# Fitting a helical minibinder to a bacterial SRPBCC family protein

A protein surface made mostly of nonpolar side chains offers few hydrogen bonds or charges to hold a partner in register. A binder must cover it with a closely matching shape while keeping its own fold intact. That was the problem posed by this site on a bacterial SRPBCC family protein, and the starting point was a helical minibinder of 93 residues.

Target sequence: MAGITVGTTIDATPEQVWDVVGVVADHVDWMHDAVAIRFTSATTSGVGTTFDCDTKVGPFRLTDQMEITRWEDARVMGVRHVGMVTGVGEFTLVPTPPGRTEFIWRETLHFPWWMGGPIGATVGGVFLRLIWKRNLRGLKRIVEARSR

Starting binder sequence: SKKARKKLEREIRILRKYLEIIGSLGKDPEMREFSKEVARESLLAVLRLWRKRYKKGEISEEDWKELEEMFEEYADKIGKQAKKDVKEILEED

This is the structural model for those sequences.
């Protein structure tokens, strides 16, 4: 099990950040490891929404299956991973006046043992942390460009 | 023991496969500076994992010398900063 937390300060209000993050279909626009998102529920937002995310990191590919478990407008989006990779994830938006948001992305993930044991867990953790930091720089750029 | 030696040899084979993947990331022309950063940080993290085992006495001096050469080989494939960082870790007490 790997616990990963990354974050960034975005020069926009939580509502402005949520206008981007709250559109799950658009996560492919800032998540560099997300190739495609396919909803498997009738809904596309809110608790109980389910979706598949085709994920590619270098030579590695997998489909990440998720269910939204928390949805608090402009504050929190929580997910549960329910496939080959299991665990929980959460976006948290903390207002940091004036007009700023601290965006926190936390994941606690469990990978199958056959994915490389201690070496695989170590490499995977580095990959995810660095990729997610890059994703947050992309999110920051998109939100701030809109908020000008 | 014979069982312990066999397990270590398997672990080293797995390590080399991961280092090959890491090295290929550092050479991919479409993976720019970000991919070099990922490759370098992954190499260093794995090096630290194995150095800890060596410091605990779980790896013989002979095996460790071969592992050092392996880590340096893959650092060369990634770039100058990776080479420098690997050398610094290997020289730590």
């Amino acid at each position: 099990m790997a616990g990963i937390t990354v974050g960034t300060t975005i020069d926009a209000t939580p509502e402005q950040v949520w206008d981007v993050v709250g559109v799950v279909a658009d996560h492919v626009d800032w998540m560099h490891d997300a190739v495609a998102i396919r909803f498997t529920s009738a809904t596309t937002s809110g608790v109980g929404t389910t979706f598949d995310c085709d994920t590619k990191v270098g030579p590695f590919r997998l489909t990440d299956q998720m269910e939204i478990t928390r949805w608090e407008d402009a504050r929190v989006m929580g997910v549960r991973h329910v496939g080959m990779v299991t665990g929980v994830g959460e976006f948290t938006l903390v207002p940091t006046p004036p007009g700023r948001t601290e965006f926190i992305w936390r994941e606690t993930l469990h990978f199958p043992w056959w994915m490389g044991g201690p070496i695989g867990a170590t490499v995977g953790g580095v990959f995810l942390r660095l990729i997610w930091k890059r994703n947050l720089r992309g999110l920051k750029r998109i939100v701030e460009a809109r908020s000008r | 023991s014979k069982k312990a030696r066999k397990k270590l040899e398997r672990e080293i084979r797995i390590l080399r496969k991961y280092l090959e993947i890491i090295g290929s990331l550092g050479k991919d022309p479409e993976m720019r500076e970000f991919s070099k950063e990922v490759a370098r940080e992954s190499l260093l993290a794995v090096l630290r994992l194995w150095r800890k085992r060596y410091k605990k006495g779980e790896i013989s001096e002979e095996d460790w010398k071969e592992l050092e050469e392996m880590f340096e080989e893959y650092a060369d494939k990634i770039g100058k900063q990776a080479k420098k960082d690997v050398k610094e870790i290997l020289e730590e007490d």

All structures and binding effects described here were computed, and only experiments could confirm them.

In the starting model, binder residues L15, Y18, V46, L49 and W50 gathered around target I119, and Y18 also donated a hydrogen bond to the backbone of target M115. Farther along, binder L25 and V38 met target F127, while binder F34, E37, V38 and E41 surrounded target L130. Each trial made one or more substitutions in the best design so far, called the parent sequence, and was judged against it.

## Trial 1: L to G at position 15

Changing L to G at position 15 ranked worse than the parent sequence and was discarded. The leucine, in the binder's first helix, had rested against target I119, whereas the variant could not be placed reliably on the target. Glycine both removes a nonpolar side chain and makes a helix more flexible, and either could have contributed.

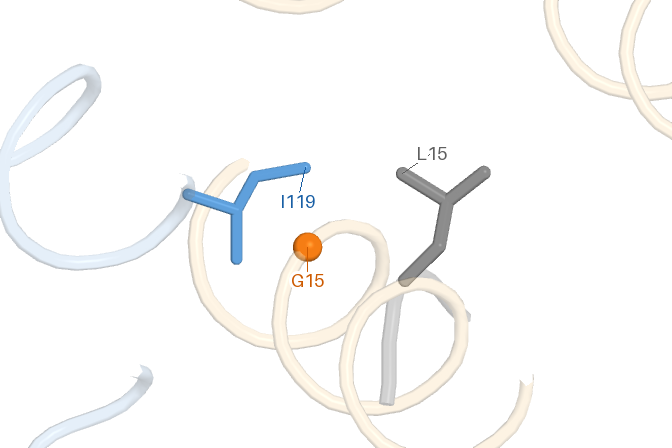
L to G at position 15 near target I119, with the old side chain in gray, the new residue in orange and the target in blue. The close-ups each come from a single predicted structure, whose polar contacts are dashed; the text follows the consensus of the predictions, so the two can differ.

## Trial 2: E to V at position 41

With E to V at position 41, the binder was less likely to bind, by the model, so glutamate stayed. This second-helix residue had lain against target L130, and no dependable binding geometry emerged with valine. Although valine might seem a natural partner for leucine, it is shorter than glutamate, uncharged and less comfortable in a helix.

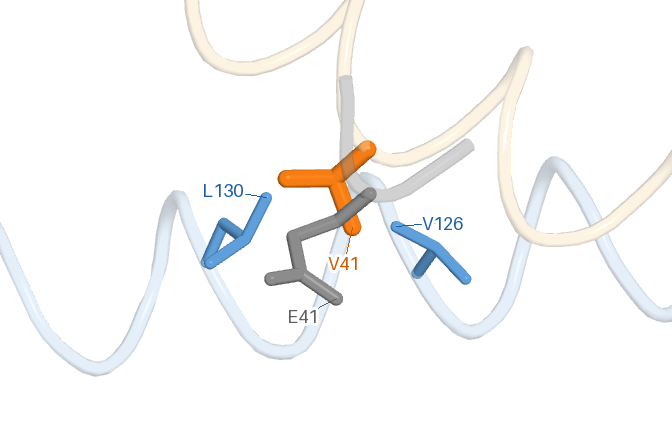
E to V at position 41, with target V126 and L130.

## Trial 3: I to W at position 14

The substitution of I to W at position 14 ranked worse and was dropped. The isoleucine, in the first helix, had only grazed target I119, and tryptophan left the binder's placement uncertain. A light contact does not guarantee spare room, and the broad indole ring may not have fitted.

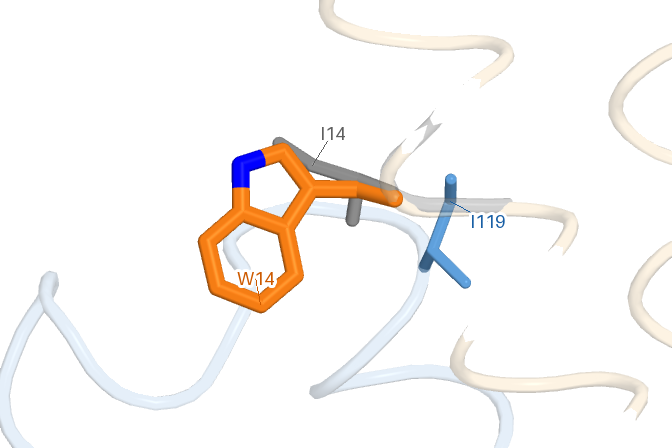
I to W at position 14 near target I119, with the variant laid onto the earlier design's pose.

## Trial 4: M to E at position 31

Changing M to E at position 31 ranked better, and this variant became the parent sequence. The methionine, in the loop between the first two helices, had merely brushed target G58. Glutamate instead formed a salt bridge with target R134. The gain probably came from trading a little-used nonpolar side chain for a charge that complemented the edge of the site.

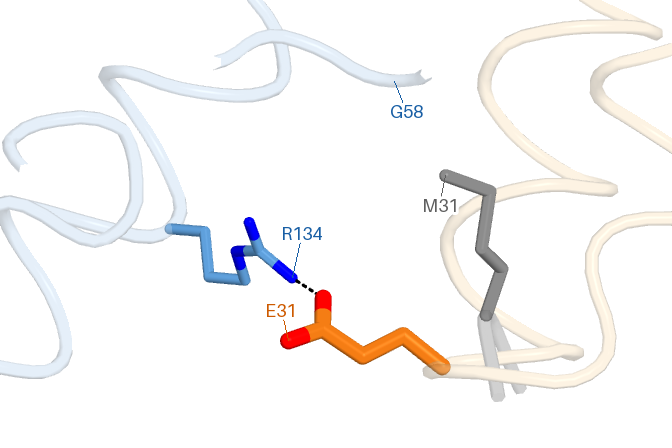
M to E at position 31, with target G58 and R134.

## Trial 5: F to I at position 34

The model judged the binder far less likely to bind after F to I at position 34, and phenylalanine was kept. From the second helix, its ring had reached target L130, I131 and R134. The isoleucine variant found no convincing position, suggesting that nonpolar character alone could not replace the ring's reach and flat face.

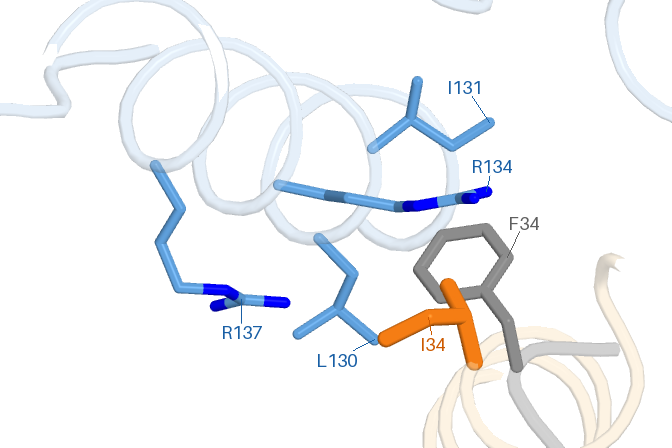
F to I at position 34, with target L130, I131, R134 and R137.

## Trial 6: L to W at position 49

Substituting L to W at position 49 ranked far worse, leaving the parent sequence unchanged. This second-helix leucine had sat against target P118 and I119. With tryptophan the complex was poorly defined, perhaps because the larger ring crowded the rigid proline and its neighbor.

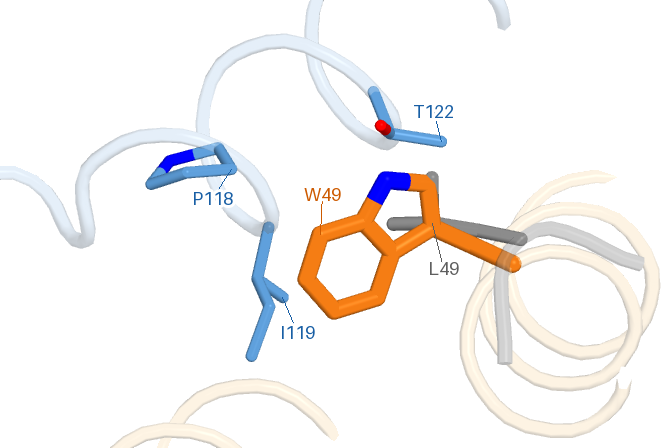
L to W at position 49, with target P118, I119 and T122.

## Trial 7: V to H at position 46 and L to W at position 49

Together, V to H at position 46 and L to W at position 49 ranked far worse, and neither was kept. Both original residues had touched target I119, with the leucine also meeting P118, and the variant had no reliable placement. Histidine may have been too polar or bulky here, but the tryptophan alone had already caused a large drop, so the histidine's own effect remained unknown.

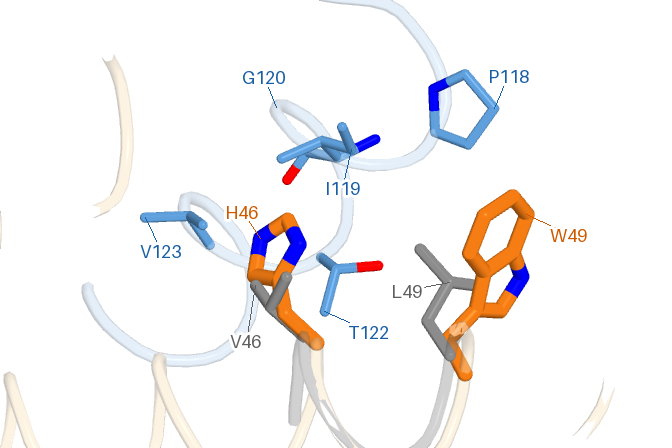
V to H at position 46 and L to W at position 49, laid onto the earlier design's pose, with target P118, I119, G120, T122 and V123.

## Trial 8: D to N at position 28

The design with D to N at position 28 ranked about the same and was not adopted. Neither side chain at this loop position held a lasting contact with the target, which may explain why removing the charge mattered little. Elsewhere, binder Y18 lost its contact with target V123, without an evident penalty.

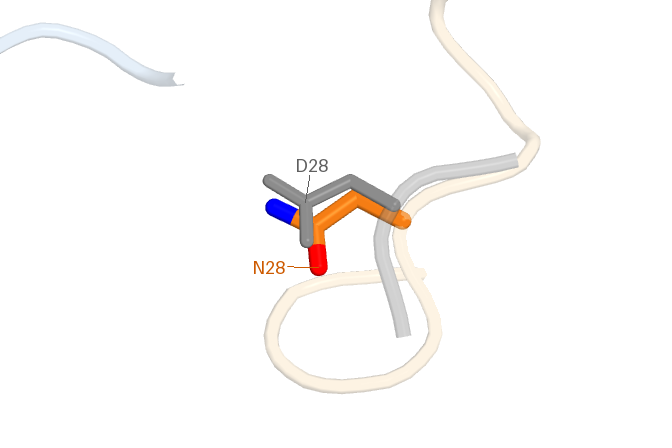
D to N at position 28, with no target residue close enough to be drawn.

## Trial 9: W to H at position 50

After W to H at position 50, the binder was more likely to bind, by the model, and the substitution joined E31 in the parent sequence. The tryptophan, in the second helix, had pressed against target I119, which histidine only skimmed.

The surrounding interface also rearranged. Binder E11 and I14 gained contacts with target I119, and binder S42 with target V123. Meanwhile, binder L15 and Y18 lost their close fit against I119, and binder L49 lost target P118. A smaller ring may have let the helices settle differently, so that loosening one contact benefited the whole.

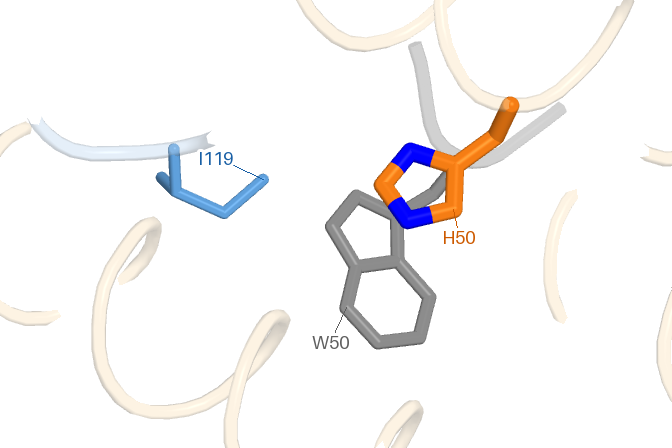
W to H at position 50, with target I119.

## Trial 10: E to V at position 11

Changing E to V at position 11 ranked far worse and was rejected. Both side chains reached target I119 from the first helix, and binder L25 even gained a contact with target P59, so the contacts did not explain the drop. Losing the charge, or valine's lower preference for helices, may have mattered.

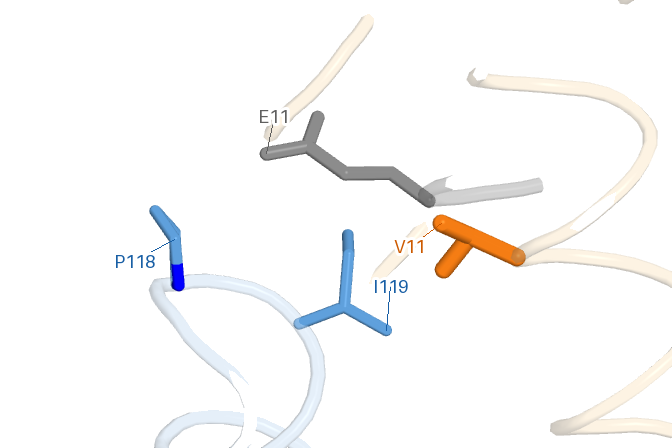
E to V at position 11, with target P118 and I119.

## Trial 11: S to Y at position 42

With S to Y at position 42, binding became far less likely, by the model, and serine stayed. The small second-helix residue had nestled against target V123, while the tyrosine variant had no well-defined bound arrangement. Where serine can reach the target, the surfaces are already close, probably too close here for an aromatic ring.

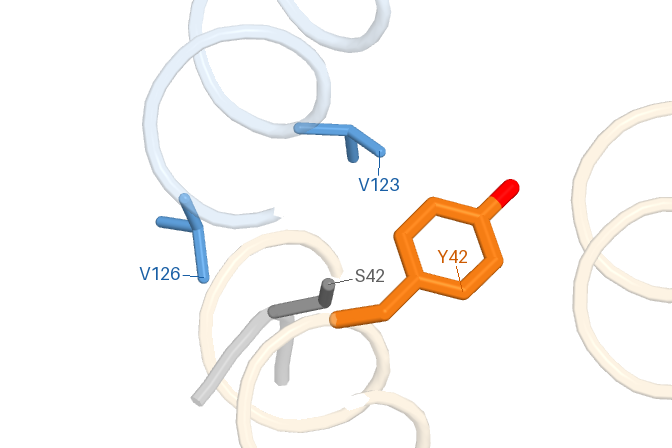
S to Y at position 42, with target V123 and V126.

## Trial 12: E to K at position 9

The substitution of E to K at position 9 left the ranking essentially unchanged and was not carried forward. Neither residue at this first-helix position consistently touched the target. Even a charge reversal was tolerated, presumably because it lay outside the interface.

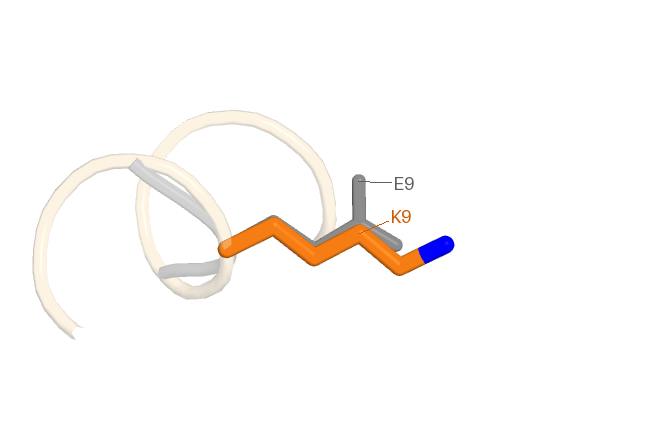
E to K at position 9, with no target residue near enough to be shown.

## Trial 13: E to I at position 41

Substituting E to I at position 41 ranked far worse, so the parent sequence stood. Glutamate had contacted target L130, and with isoleucine the model could not settle on a complex. Like valine before it, isoleucine lacks a charge and branches next to the backbone, and these two trials could not separate those possible causes.

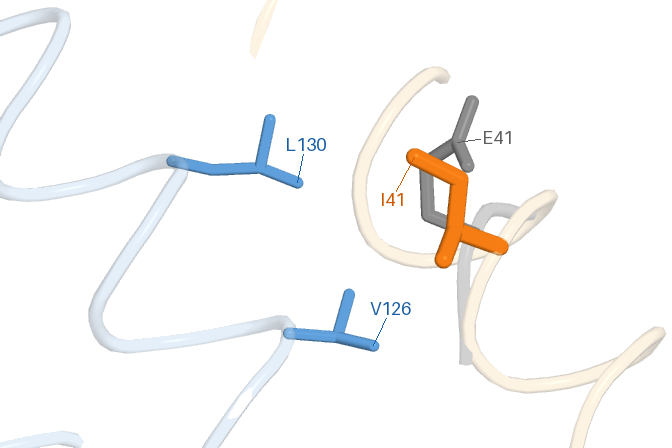
E to I at position 41, with target V126 and L130.

## Trial 14: Y to H at position 18

After Y to H at position 18, the binder was about as likely to bind as before, by the model, and tyrosine was retained. In the parent sequence, this first-helix tyrosine lay against target G120 and V123, whereas histidine met only V123. The smaller ring apparently did enough, suggesting that the G120 contact added little.

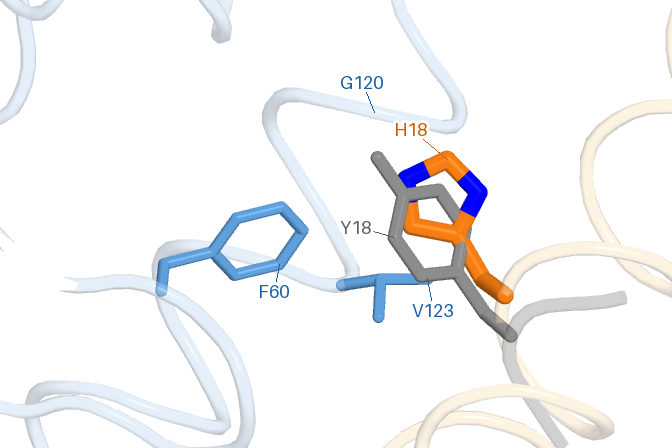
Y to H at position 18, with target F60, G120 and V123.

## Trial 15: E to W at position 41

The variant with E to W at position 41 ranked far worse and was set aside. Tryptophan touched target L130 just as glutamate had, so the contacts offered no explanation. Valine, isoleucine and tryptophan differ widely in size, yet all ranked below glutamate. The simplest shared inference was that this position benefited from a charged or polar, flexible side chain.

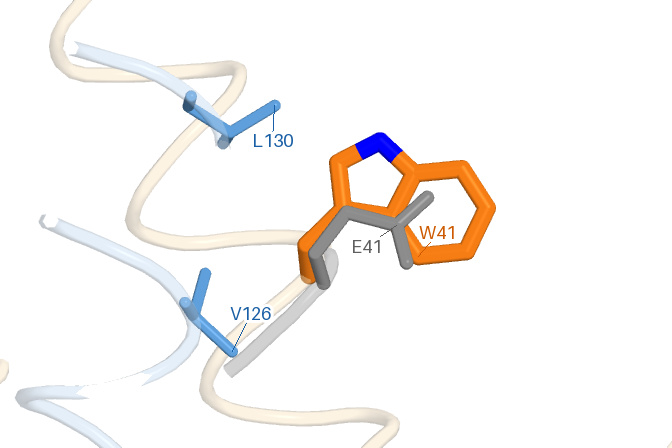
E to W at position 41, with target V126 and L130.

## Trial 16: L to K at position 15

Changing L to K at position 15 made binding far less likely, by the model, and leucine remained. By now the leucine made only glancing contact with target I119, yet the lysine variant could not be positioned with any certainty. Since glycine had also ranked worse, the nonpolar leucine may have supported the binder's own helix packing beside the interface.

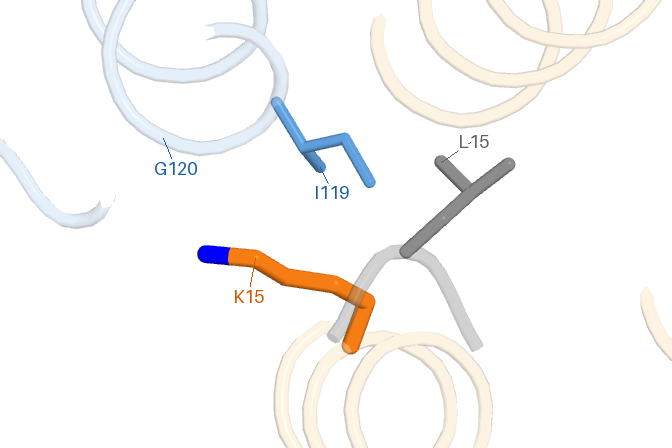
L to K at position 15, with target I119 and G120.

## Trial 17: S to I at position 24 and D to Y at position 28

The combination of S to I at position 24 and D to Y at position 28 ranked better, and both entered the parent sequence. Neither original residue had kept a stable contact with the target. The new isoleucine, in the first helix, lightly touched target P59 and F60, while the loop tyrosine lay against target G58 and P59. Target F127 also exchanged a contact with binder L25 for one with binder F34.

Aromatic rings often sit well against proline and the exposed backbone of glycine, so covering this target loop plausibly helped. Neither substitution was tested alone, however, and the credit belonged to the pair.

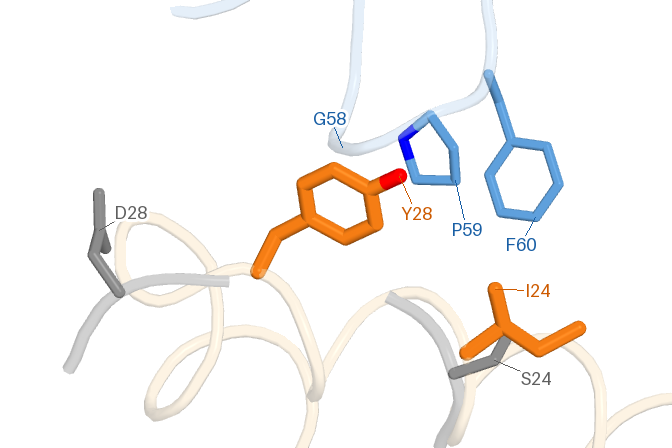
S to I at position 24 and D to Y at position 28, with the old binder laid onto the new pose beside target G58, P59 and F60.

## The resulting design

The best design came from trial 17 and carried M to E at position 31, W to H at position 50, S to I at position 24 and D to Y at position 28. It ranked far better than the starting design, and its interface was predicted with confidence.

Final binder sequence: SKKARKKLEREIRILRKYLEIIGILGKYPEEREFSKEVARESLLAVLRLHRKRYKKGEISEEDWKELEEMFEEYADKIGKQAKKDVKEILEED

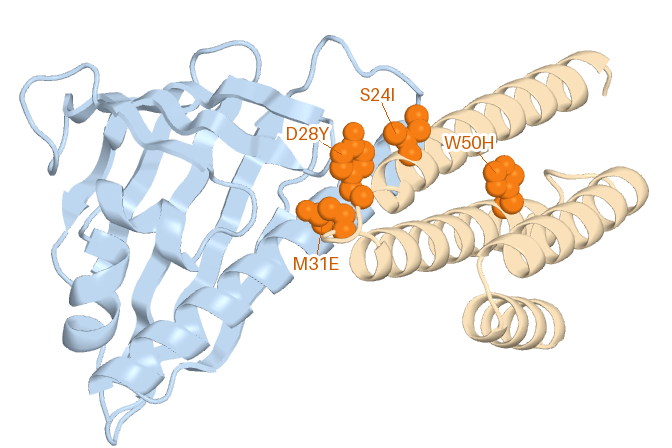
The whole final complex, with the target in pale blue, the binder in pale orange and the side chains that differ from the start as orange spheres.

## What this target wanted from a binder

The predictions favored close coverage of the target's nonpolar helical surface. Binder E11, I14 and V46 enclosed target I119, binder Y18 and S42 met target V123, and binder F34 and V38 covered target F127 and L130, with binder E37 and E41 also against L130. Binder I21 and L25 extended the interface to target F60 and V57.

Within that arrangement, the model preferred an aromatic ring at position 34, a small residue at 42, aliphatic side chains at 14, 15 and 49, and histidine over tryptophan at 50. Position 18 accepted tyrosine or histidine. At the edges, it favored an acidic residue at 31 facing target R134, and isoleucine at 24 together with tyrosine at 28 beside the target loop around P59.

The predictions argued against adding large rings at positions 14, 42 or 49, giving up the leucine at 15 or the ring at 34, and replacing glutamate at 11 or 41 with nonpolar residues. Even against this largely hydrophobic site, they favored side chains suited to each position over a general increase in size or hydrophobicity.